Q: The target is the transferase family hexapeptide repeat protein from Bogoriellaceae, in a sequence that may be one domain of it.
Target sequence: MRRKKNYIEFDDDNGVTRRYYRHPNGGGLVEASATVDPEAYVSPNAYIDPGARVHARAVIGAGAWIDRDAQIGPGARIGDRAHVGASAIVSPRAVIGKRATIGAQARIGERVEVIADDVVPEGFTIEVQDGDNPARSVRQRVGADASRAA
Starting minibinder sequence: MSEEEKREDVQQEIAKQKIRIRYQMKKEGESKELYDKLKDILDEAEDRRDLEEMLDLAEEAMDFVKENELSSKIVSLVQEIIDEVEEKIKA

Predicted complex (target, then binder):
């Protein structure tokens, strides 16, 4: 019986051997050092890069790119072709729209919805305050003060 | 080697080269839009069941790469896909 490899292997430009495995739930490609919960769904043609962590019940859309060391919280939904940048944190149940770009080291708060095609700059923190406190919705870059008259 | 096994080998090559292309285009500072369009062509090739269709789409990807003047490194990665499909057709 012929044994079929369930991983893709190549040497990158720095001579580092990279190995990507098909995730059983969805068939998307997961680099060997990433940690993806078996209950997470990773669509075909999606990529989970080195060191990334994808928690239970997260849904990674087709063609999405979860960059190195990014964290995708439980139940978060990443839209098709979205890019979650290196070391970015997407908190539980957040929704990232199709083709959106989450910049490196950005932090997307719980239940935040980033609309399709949006670009969250590197290092920004996006939080959604609940409906009981609408004046507490904020979007801030790291180390920046969003001081304005409102 | 069965036709299914040949198709699977080509699919694995396409998947590998898509990853390498992504690394390279990011390194070169190419836009996400250009990468997404190239990836769409290669995704379609990977989804075909017929080696000749896979070759046609791989050649379409090469046309896209040349039309947008992407680097010679990207050309070589797409050429490796074309070479793999042609090898499997001859096998």
């Amino acid at each position: 019986m012929r044994r079929k490899k369930n991983y893709i292997e190549f040497d990158d430009d720095n001579g580092v051997t990279r190995r990507y495995y098909r995730h059983p739930n969805g068939g998307g490609l997961v680099e060997a050092s990433a940690t993806v919960d078996p209950e997470a769904y990773v669509s075909p043609n999606a990529y989970i890069d080195p060191g990334a962590r994808v928690h239970a019940r997260a849904v990674i859309g087709a063609g999405a790119w979860i960059d190195r060391d990014a964290q995708i919280g439980p139940g978060a939904r990443i839209g098709d072709r979205a890019h979650v940048g290196a070391s970015a944190i997407v908190s539980p149940r957040a929704v990232i729209g199709k083709r959106a770009t989450i910049g490196a080291q950005a932090r997307i708060g719980e239940r935040v919805e980033v609309i399709a095609d949006d670009v969250v700059p590197e290092g920004f923190t996006i939080e959604v305050q609940d409906g009981d406190n609408p004046a507490r919705s904020v979007r801030q870059r790291v180390g920046a003060d969003a001081s304005r008259a409102a | 080697m069965s036709e299914e096994e040949k198709r699977e080998d080509v699919q694995q090559e396409i998947a590998k080269q898509k990853i390498r292309i992504r690394y390279q285009m990011k390194k070169e500072g190419e836009s996400k839009e250009l990468y997404d369009k190239l990836k769409d062509i290669l995704d379609e090739a990977e989804d075909r069941r017929d080696l000749e269709e896979m070759l046609d789409l791989a050649e379409e990807a090469m046309d896209f790469v040349k039309e947008n003047e992407l680097s010679s490194k990207i050309v070589s990665l797409v050429q490796e896909i074309i070479d793999e499909v042609e090898e499997k057709i001859k096998a």
All structures here, and the direction of every binding change, are computed predictions that no measurement has confirmed. Call the best design so far the parent. The first variant puts tyrosine in place of Glu52 and lysine in place of Glu67, both on the binder's helix 3, and glutamine in place of Ala91 in its C-terminal loop. What do those residues touch, and what happens?

A: None of the three has a steady contact with the target. The variant ranks level with the parent, which stays as it is. The new side chains find no target contact either, which fits the flat result. Contacts made elsewhere by the binder's Lys39, Asp43 and Glu46 disappear in this model, without a clear cost.

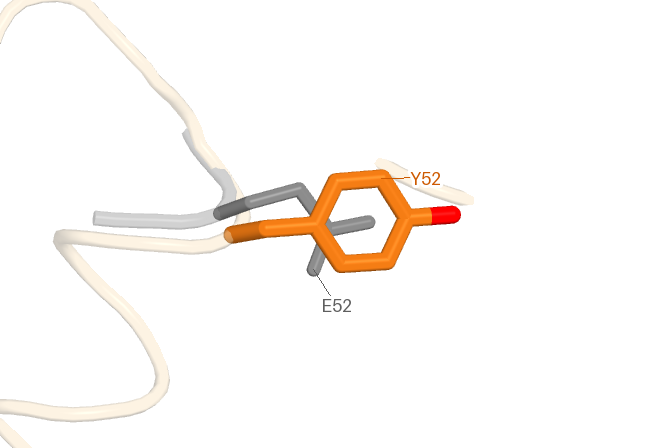
Tyrosine in place of Glu52, with the old side chain gray and the new one orange; target residues are drawn in blue in these close-ups, but none is near enough to appear here. These views use one predicted model apiece and draw its polar contacts as dashes; the text follows the consensus of the predictions, so the two can differ.

Q: Next, tyrosine in place of Ala15 on helix 1, glutamine in place of Glu46 on helix 2, and glutamine in place of Lys73 on helix 4. What is each doing beforehand?

A: Ala15 only brushes target Ile8, Arg22, Leu29 and Tyr47. Glu46 forms a salt bridge with target Arg22, and Lys73 touches nothing steadily. The variant is expected to be a far weaker binder, and the parent is kept. No trustworthy placement on the target emerges, so there are no new contacts to read. A large ring at 15 may be too bulky, and neutral glutamine cannot keep the salt bridge; the two effects are not separated.

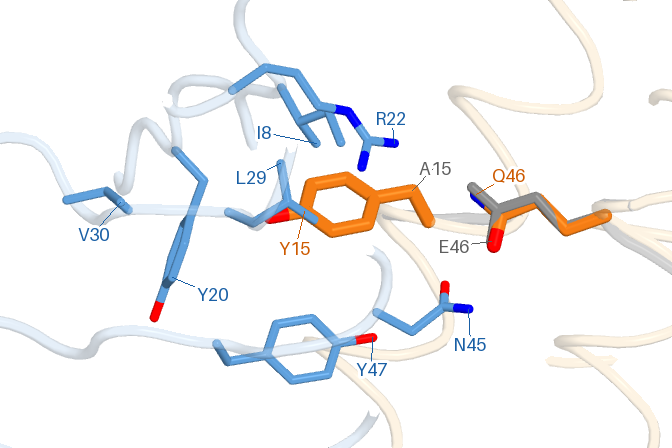
Tyrosine in place of Ala15 and glutamine in place of Glu46, laid onto the earlier design's pose, near target Ile8, Tyr20, Arg22, Leu29, Val30, Asn45 and Tyr47.

Q: What about leucine in place of Ala15, together with arginine in place of Glu8 on helix 1 and lysine in place of Asp40 on helix 2?

A: Glu8 packs against target Lys4 and pairs with its charge; Asp40 has a salt bridge with target Arg81. This variant ranks lower than the parent and is not carried forward. Leu15 does pack on target Leu29 and Tyr47, but Arg8 and Lys40 have no steady contacts. Both charge reversals put positive side chains near positive target residues, a likely source of the loss. Hydrogen bonds from the binder's Gln12, Lys18 and Lys39 also vanish.

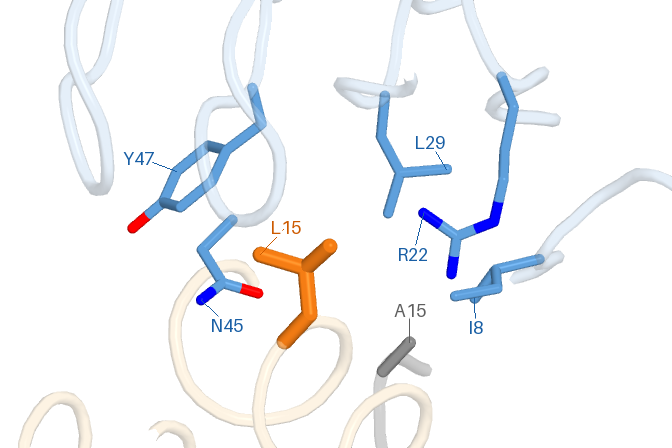
Leucine in place of Ala15, with target Ile8, Arg22, Leu29, Asn45 and Tyr47.

Q: Three more helix 1 edits to the same parent: arginine in place of Lys16, histidine in place of Ile19, and aspartate in place of Lys26. What do they replace?

A: Lys16 packs on target Ile8 and Phe10. Ile19 sits against target Phe10, Tyr20 and Tyr47. Lys26 packs on target Trp65 and forms a salt bridge with target Asp67. The variant is much less likely to bind, by the model, so the parent stands. The complex has no reliable modelled arrangement. One plausible reason is that Asp26 would set negative against negative at target Asp67, while polar His19 suits a greasy patch poorly.

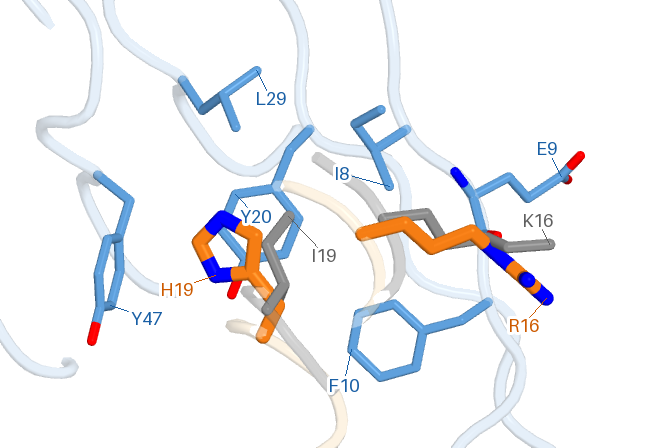
Histidine in place of Ile19 and arginine in place of Lys16, with target Ile8, Glu9, Phe10, Tyr20, Leu29 and Tyr47.

Q: Suppose Lys16 and Lys26 both become glutamate, and phenylalanine goes in place of Arg22, also on helix 1?

A: Besides the two lysines' contacts already described, this removes Arg22, which packs on target Tyr47 and Trp65 and pairs with target Asp49. The edits are expected to reduce affinity by a large margin, and none is kept. Again the model cannot place the binder with confidence. Losing positive charge opposite target Asp49 and Asp67 is a likely contributor, though no single edit can be blamed.

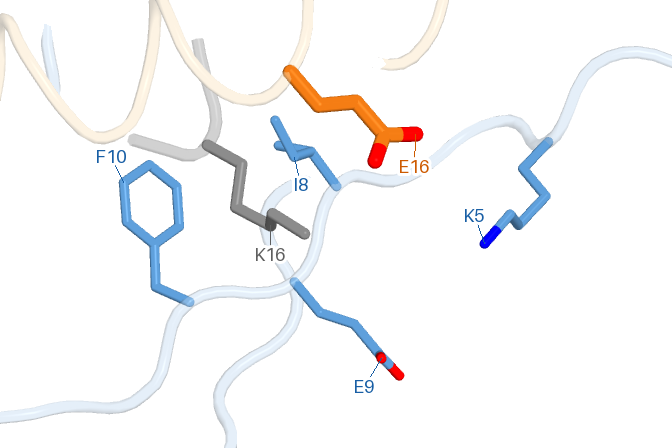
Glutamate in place of Lys16, with target Lys5, Ile8, Glu9 and Phe10.

Q: And glycine in place of Arg20, arginine in place of Tyr23, and methionine in place of Glu46?

A: Arg20 packs on target Phe10 from helix 1, and Tyr23, on the same helix, hydrogen-bonds to target Tyr20. Glu46 is the helix 2 partner of target Arg22. The variant ranks far lower, leaving the parent unchanged. Its interface cannot be read, because the pose is not dependable. Glycine has no side chain to cover Phe10, and methionine has no charge for Arg22; either loss could matter.

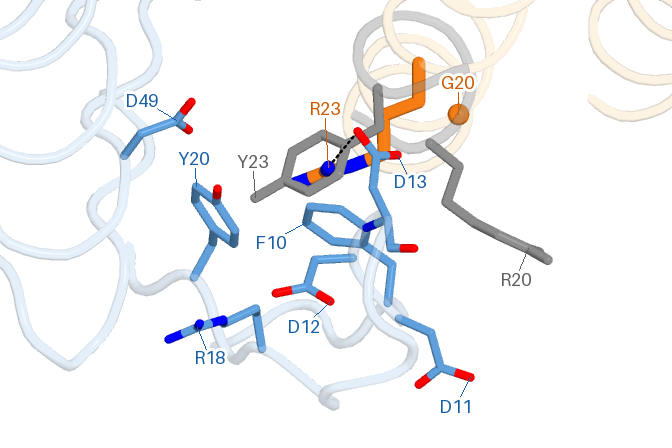
Arginine in place of Tyr23 and glycine in place of Arg20, with target Phe10, Asp11, Asp12, Asp13, Arg18, Tyr20 and Asp49.

Q: Now arginine in place of Glu8, leucine in place of Lys16, and alanine in place of Glu46. Does a greasy residue at 16 suit target Ile8 and Phe10?

A: The parent has Glu8 paired with target Lys4, Lys16 on Ile8 and Phe10, and Glu46 paired with target Arg22. The variant is expected to be a weaker binder, and the parent is retained. Leu16 keeps Ile8 but not Phe10, Ala46 packs on target Asn45, and Arg8 holds nothing steadily. The binder shifts, and Gln12 and Lys26 lose their target contacts. The two lost salt bridges may contribute, but the shift blurs the cause.

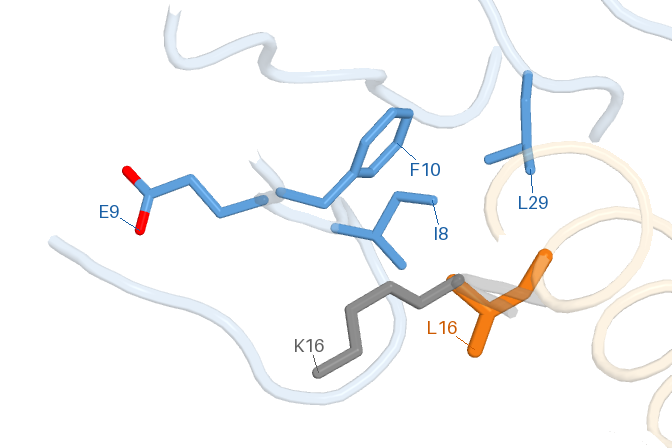
Leucine in place of Lys16, with target Ile8, Glu9, Phe10 and Leu29.

Q: Then tyrosine in place of Glu5, tryptophan in place of Ala15, and tryptophan in place of Lys27, all on helix 1?

A: Glu5 has no steady target contact, Ala15 makes only its light touches, and Lys27 forms a salt bridge with target Asp13. By the model, this variant is far less likely to bind. It is dropped, with no credible docked arrangement to inspect. Tryptophan's bulk at 15 is a reasonable suspect, as is the lost charge at 27.

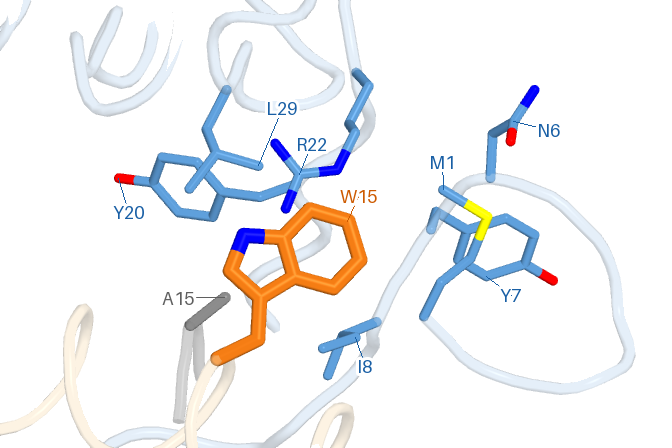
Tryptophan in place of Ala15, with target Met1, Asn6, Tyr7, Ile8, Tyr20, Arg22 and Leu29.

Q: How do milder polar swaps fare: glutamine in place of Glu8, asparagine in place of Lys16, and glutamine in place of Glu46?

A: They remove the charges facing target Lys4 and Arg22, and shorten the side chain lying on target Ile8 and Phe10. Predicted affinity falls sharply, and the parent carries on. The model offers no settled interface. Polarity alone apparently does not replace what these charged residues provide together, but their shares remain unknown.

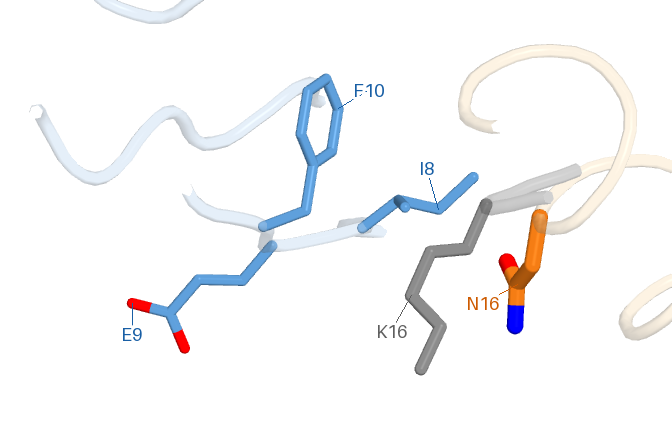
Asparagine in place of Lys16, with target Ile8, Glu9 and Phe10.

Q: Histidine in place of Ala15, tyrosine in place of Lys18, and phenylalanine in place of Arg20?

A: Ala15 touches its surroundings lightly, Lys18 hydrogen-bonds to target Asn45, and Arg20 packs on target Phe10. The variant ranks far below the parent and is set aside. No confident binding arrangement remains. Three rings enter helix 1 at once, so crowding is possible, but the contacts cannot identify which edit does the harm.

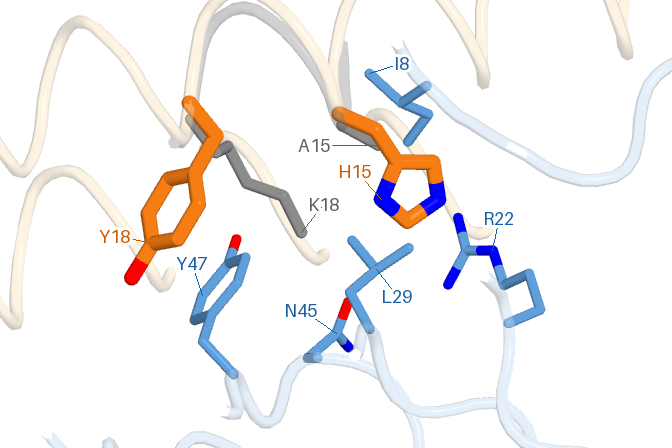
Histidine in place of Ala15 and tyrosine in place of Lys18, laid onto the earlier design's pose, near target Ile8, Arg22, Leu29, Asn45 and Tyr47.

Q: Another helix 1 set: arginine in place of Gln12, threonine in place of Ala15, and phenylalanine in place of Tyr23. What changes?

A: Gln12 hydrogen-bonds to the backbone of target Tyr7, Ala15 barely makes contact, and Tyr23 hydrogen-bonds to target Tyr20. This variant ranks higher and becomes the parent, with all three edits carried forward. Arg12 now reaches the backbones of target Lys5 and Tyr7 and packs on Lys5 and Ile8. Thr15 packs on Ile8 and Leu29, and Phe23 on Phe10 and Tyr20. The added contacts plausibly help, even though Lys18 loses its bond to Asn45; the gain belongs to the set.

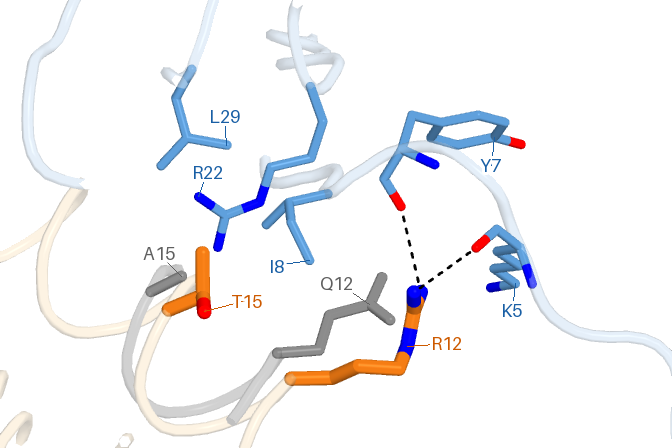
Arginine in place of Gln12 and threonine in place of Ala15, with target Lys5, Tyr7, Ile8, Arg22 and Leu29.

Q: From that parent, try leucine in place of Ile19, methionine in place of Tyr35, and leucine in place of Lys39. The last two are on helix 2.

A: Ile19 now packs on target Ile8, Phe10, Tyr20, Leu29 and Tyr47. Tyr35 grazes Tyr47, while Lys39 packs on Tyr47 and hydrogen-bonds to the backbone of Asn45. The edits are expected to enhance affinity greatly, and all three enter the new parent. Leu19 keeps the same neighbors, Met35 packs on target Trp65, and Leu39 only skims Tyr47 and Arg81. Met35's new nonpolar contact may help, but the contacts do not fully explain so large a gain.

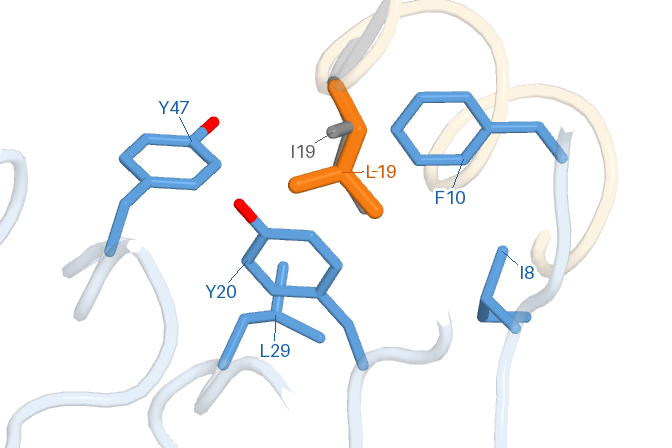
Leucine in place of Ile19, with target Ile8, Phe10, Tyr20, Leu29 and Tyr47.

Q: Next, alanine in place of Lys27, tryptophan in place of Lys32 at the start of helix 2, and lysine in place of Glu80 on helix 4?

A: Lys27 pairs with target Asp13. Lys32 hydrogen-bonds to the backbones of target Arg81 and Arg99 and packs on His83; Glu80 is clear of the target. The variant comes out about even, so the parent remains. Trp32 packs on target Trp65 and His83, while Ala27 scarcely meets Asp13 and Lys80 meets nothing steadily. Aromatic contact gained at 32 may offset the charge lost at 27, though this set cannot prove it.

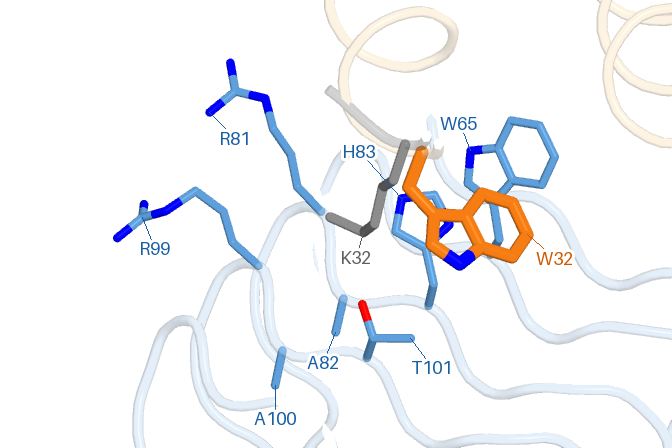
Tryptophan in place of Lys32, with target Trp65, Arg81, Ala82, His83, Arg99, Ala100 and Thr101.

Q: With Lys27 still in the parent, what about leucine there, plus asparagine in place of Asp9 and phenylalanine in place of Leu19?

A: Asp9 forms a salt bridge with target Arg2, Lys27 has its pairing with Asp13, and Leu19 lies in the patch of Ile8, Phe10, Tyr20, Leu29 and Tyr47. This variant is expected to be a much weaker binder and is not adopted. The modelled complex loses its dependable pose. Phe19 may be too large for its pocket, and two salt bridges are also at stake, so the cause stays shared.

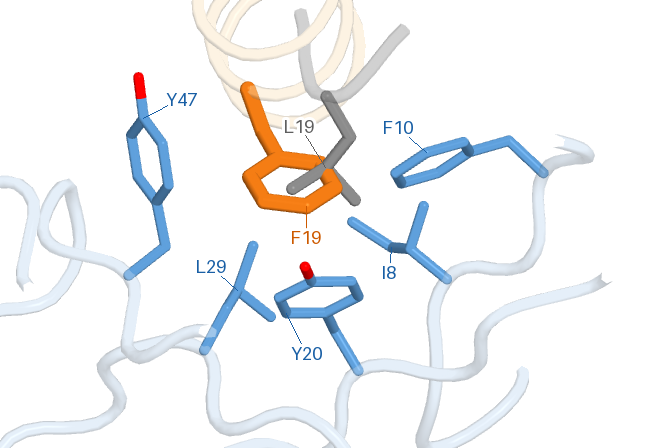
Phenylalanine in place of Leu19, with target Ile8, Phe10, Tyr20, Leu29 and Tyr47.

Q: Same parent: phenylalanine in place of Met25 on helix 1, tryptophan in place of Lys32, and asparagine in place of Asp43 on helix 2?

A: Met25 has no steady target contact. Lys32 has the backbone bonds and His83 contact described earlier, and Asp43 packs on target Asn45 and pairs with Arg81. The variant ranks higher, and its three edits join the parent. Trp32 again packs on Trp65 and His83; Asn43 keeps Asn45 but gives up the salt bridge, and Phe25 stays off the target. The aromatic contacts at 32 are a plausible aid, but the edits are not tested separately.

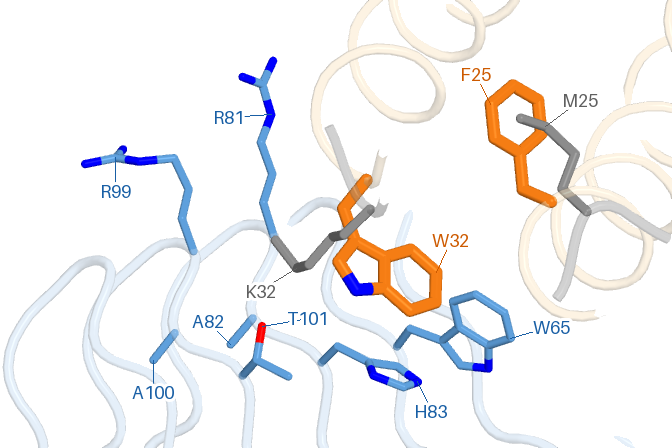
Tryptophan in place of Lys32 and phenylalanine in place of Met25, with target Trp65, Arg81, Ala82, His83, Arg99, Ala100 and Thr101.

Q: Does position 32 need tryptophan specifically? Consider phenylalanine in place of Trp32, with aspartate in place of Glu33 and glutamine in place of Ala91.

A: Trp32 packs on target Trp65 and His83, whereas Glu33 and Ala91 have no steady target contacts. Predicted binding is essentially unchanged, and the parent keeps Trp32. Phe32 packs on the same two target residues, and the other replacements still touch nothing steadily. An aromatic ring, rather than tryptophan in particular, may be what matters here.

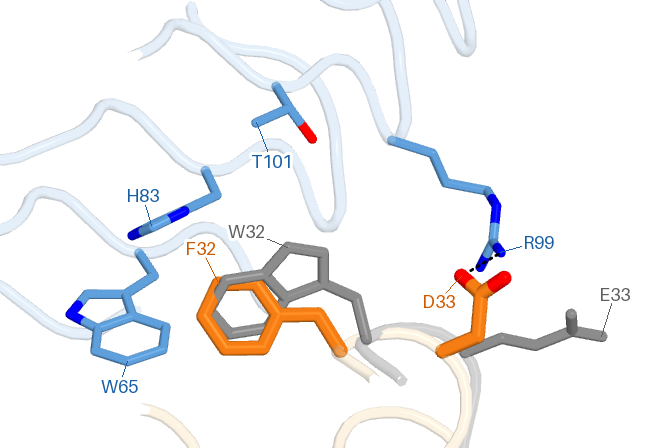
Phenylalanine in place of Trp32 and aspartate in place of Glu33, with target Trp65, His83, Arg99 and Thr101.

Q: Which design finishes best, and what does this target seem to want from a binder?

A: The best is the parent that carries Arg12, Thr15, Leu19, Phe23, Phe25, Trp32, Met35, Leu39 and Asn43. It ranks far higher than the starting design, with a confident predicted interface.
Final binder sequence: MSEEEKREDVQREITKQKLRIRFQFKKEGESWELMDKLLDILNEAEDRRDLEEMLDLAEEAMDFVKENELSSKIVSLVQEIIDEVEEKIKA

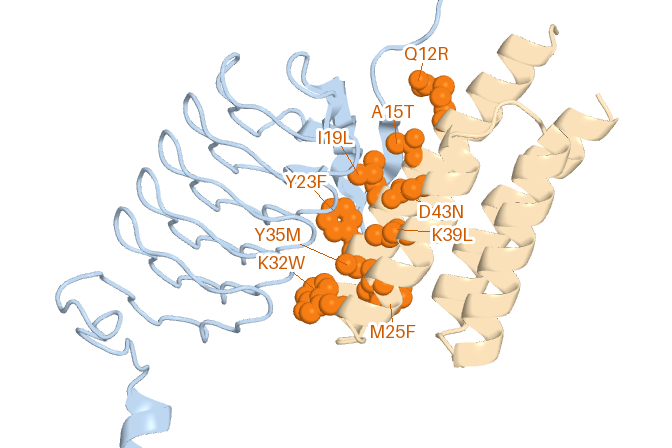
The whole final complex, with the target pale blue, the binder pale orange, and side chains that differ from the start shown as orange spheres.

The predictions favor a helix 1 that combines a nonpolar center with charged surroundings. At 19, leucine or isoleucine suits the target's Ile8, Phe10, Tyr20, Leu29 and Tyr47; sets with histidine or phenylalanine there fare far worse. At 15, small threonine belongs to a successful set, while every set with leucine or a ring loses. Phenylalanine at 23 and arginine at 12 also arrive in that successful set, so their separate value is unknown.

Around this center, the final model keeps Lys16 on Ile8 and Phe10, Arg20 on Phe10, Arg22 paired with Asp49, and Lys26 paired with Asp67. Every set altering these residues ranks lower, so keeping them is the safer choice, and acids at 26 look especially unsuitable beside Asp67. Lys27 can pair with Asp13, but alanine is tolerated in one set. Asp9 is best left to face Arg2, although its replacement is tested only in company.

On helix 2, the predictions favor an aromatic residue at 32 against Trp65 and His83, and methionine at 35 is compatible with Trp65. Asp40 and Glu46 offer negative charge to Arg81 and Arg22. Reversing the charge at 40, or removing it at 46, appears only in losing sets, yet the Glu46 contact can vanish without clear cost, so its importance is uncertain. Asparagine at 43 is acceptable in the best design. The broad advice is to match charges, keep position 15 small, and avoid forcing large rings into the middle of helix 1.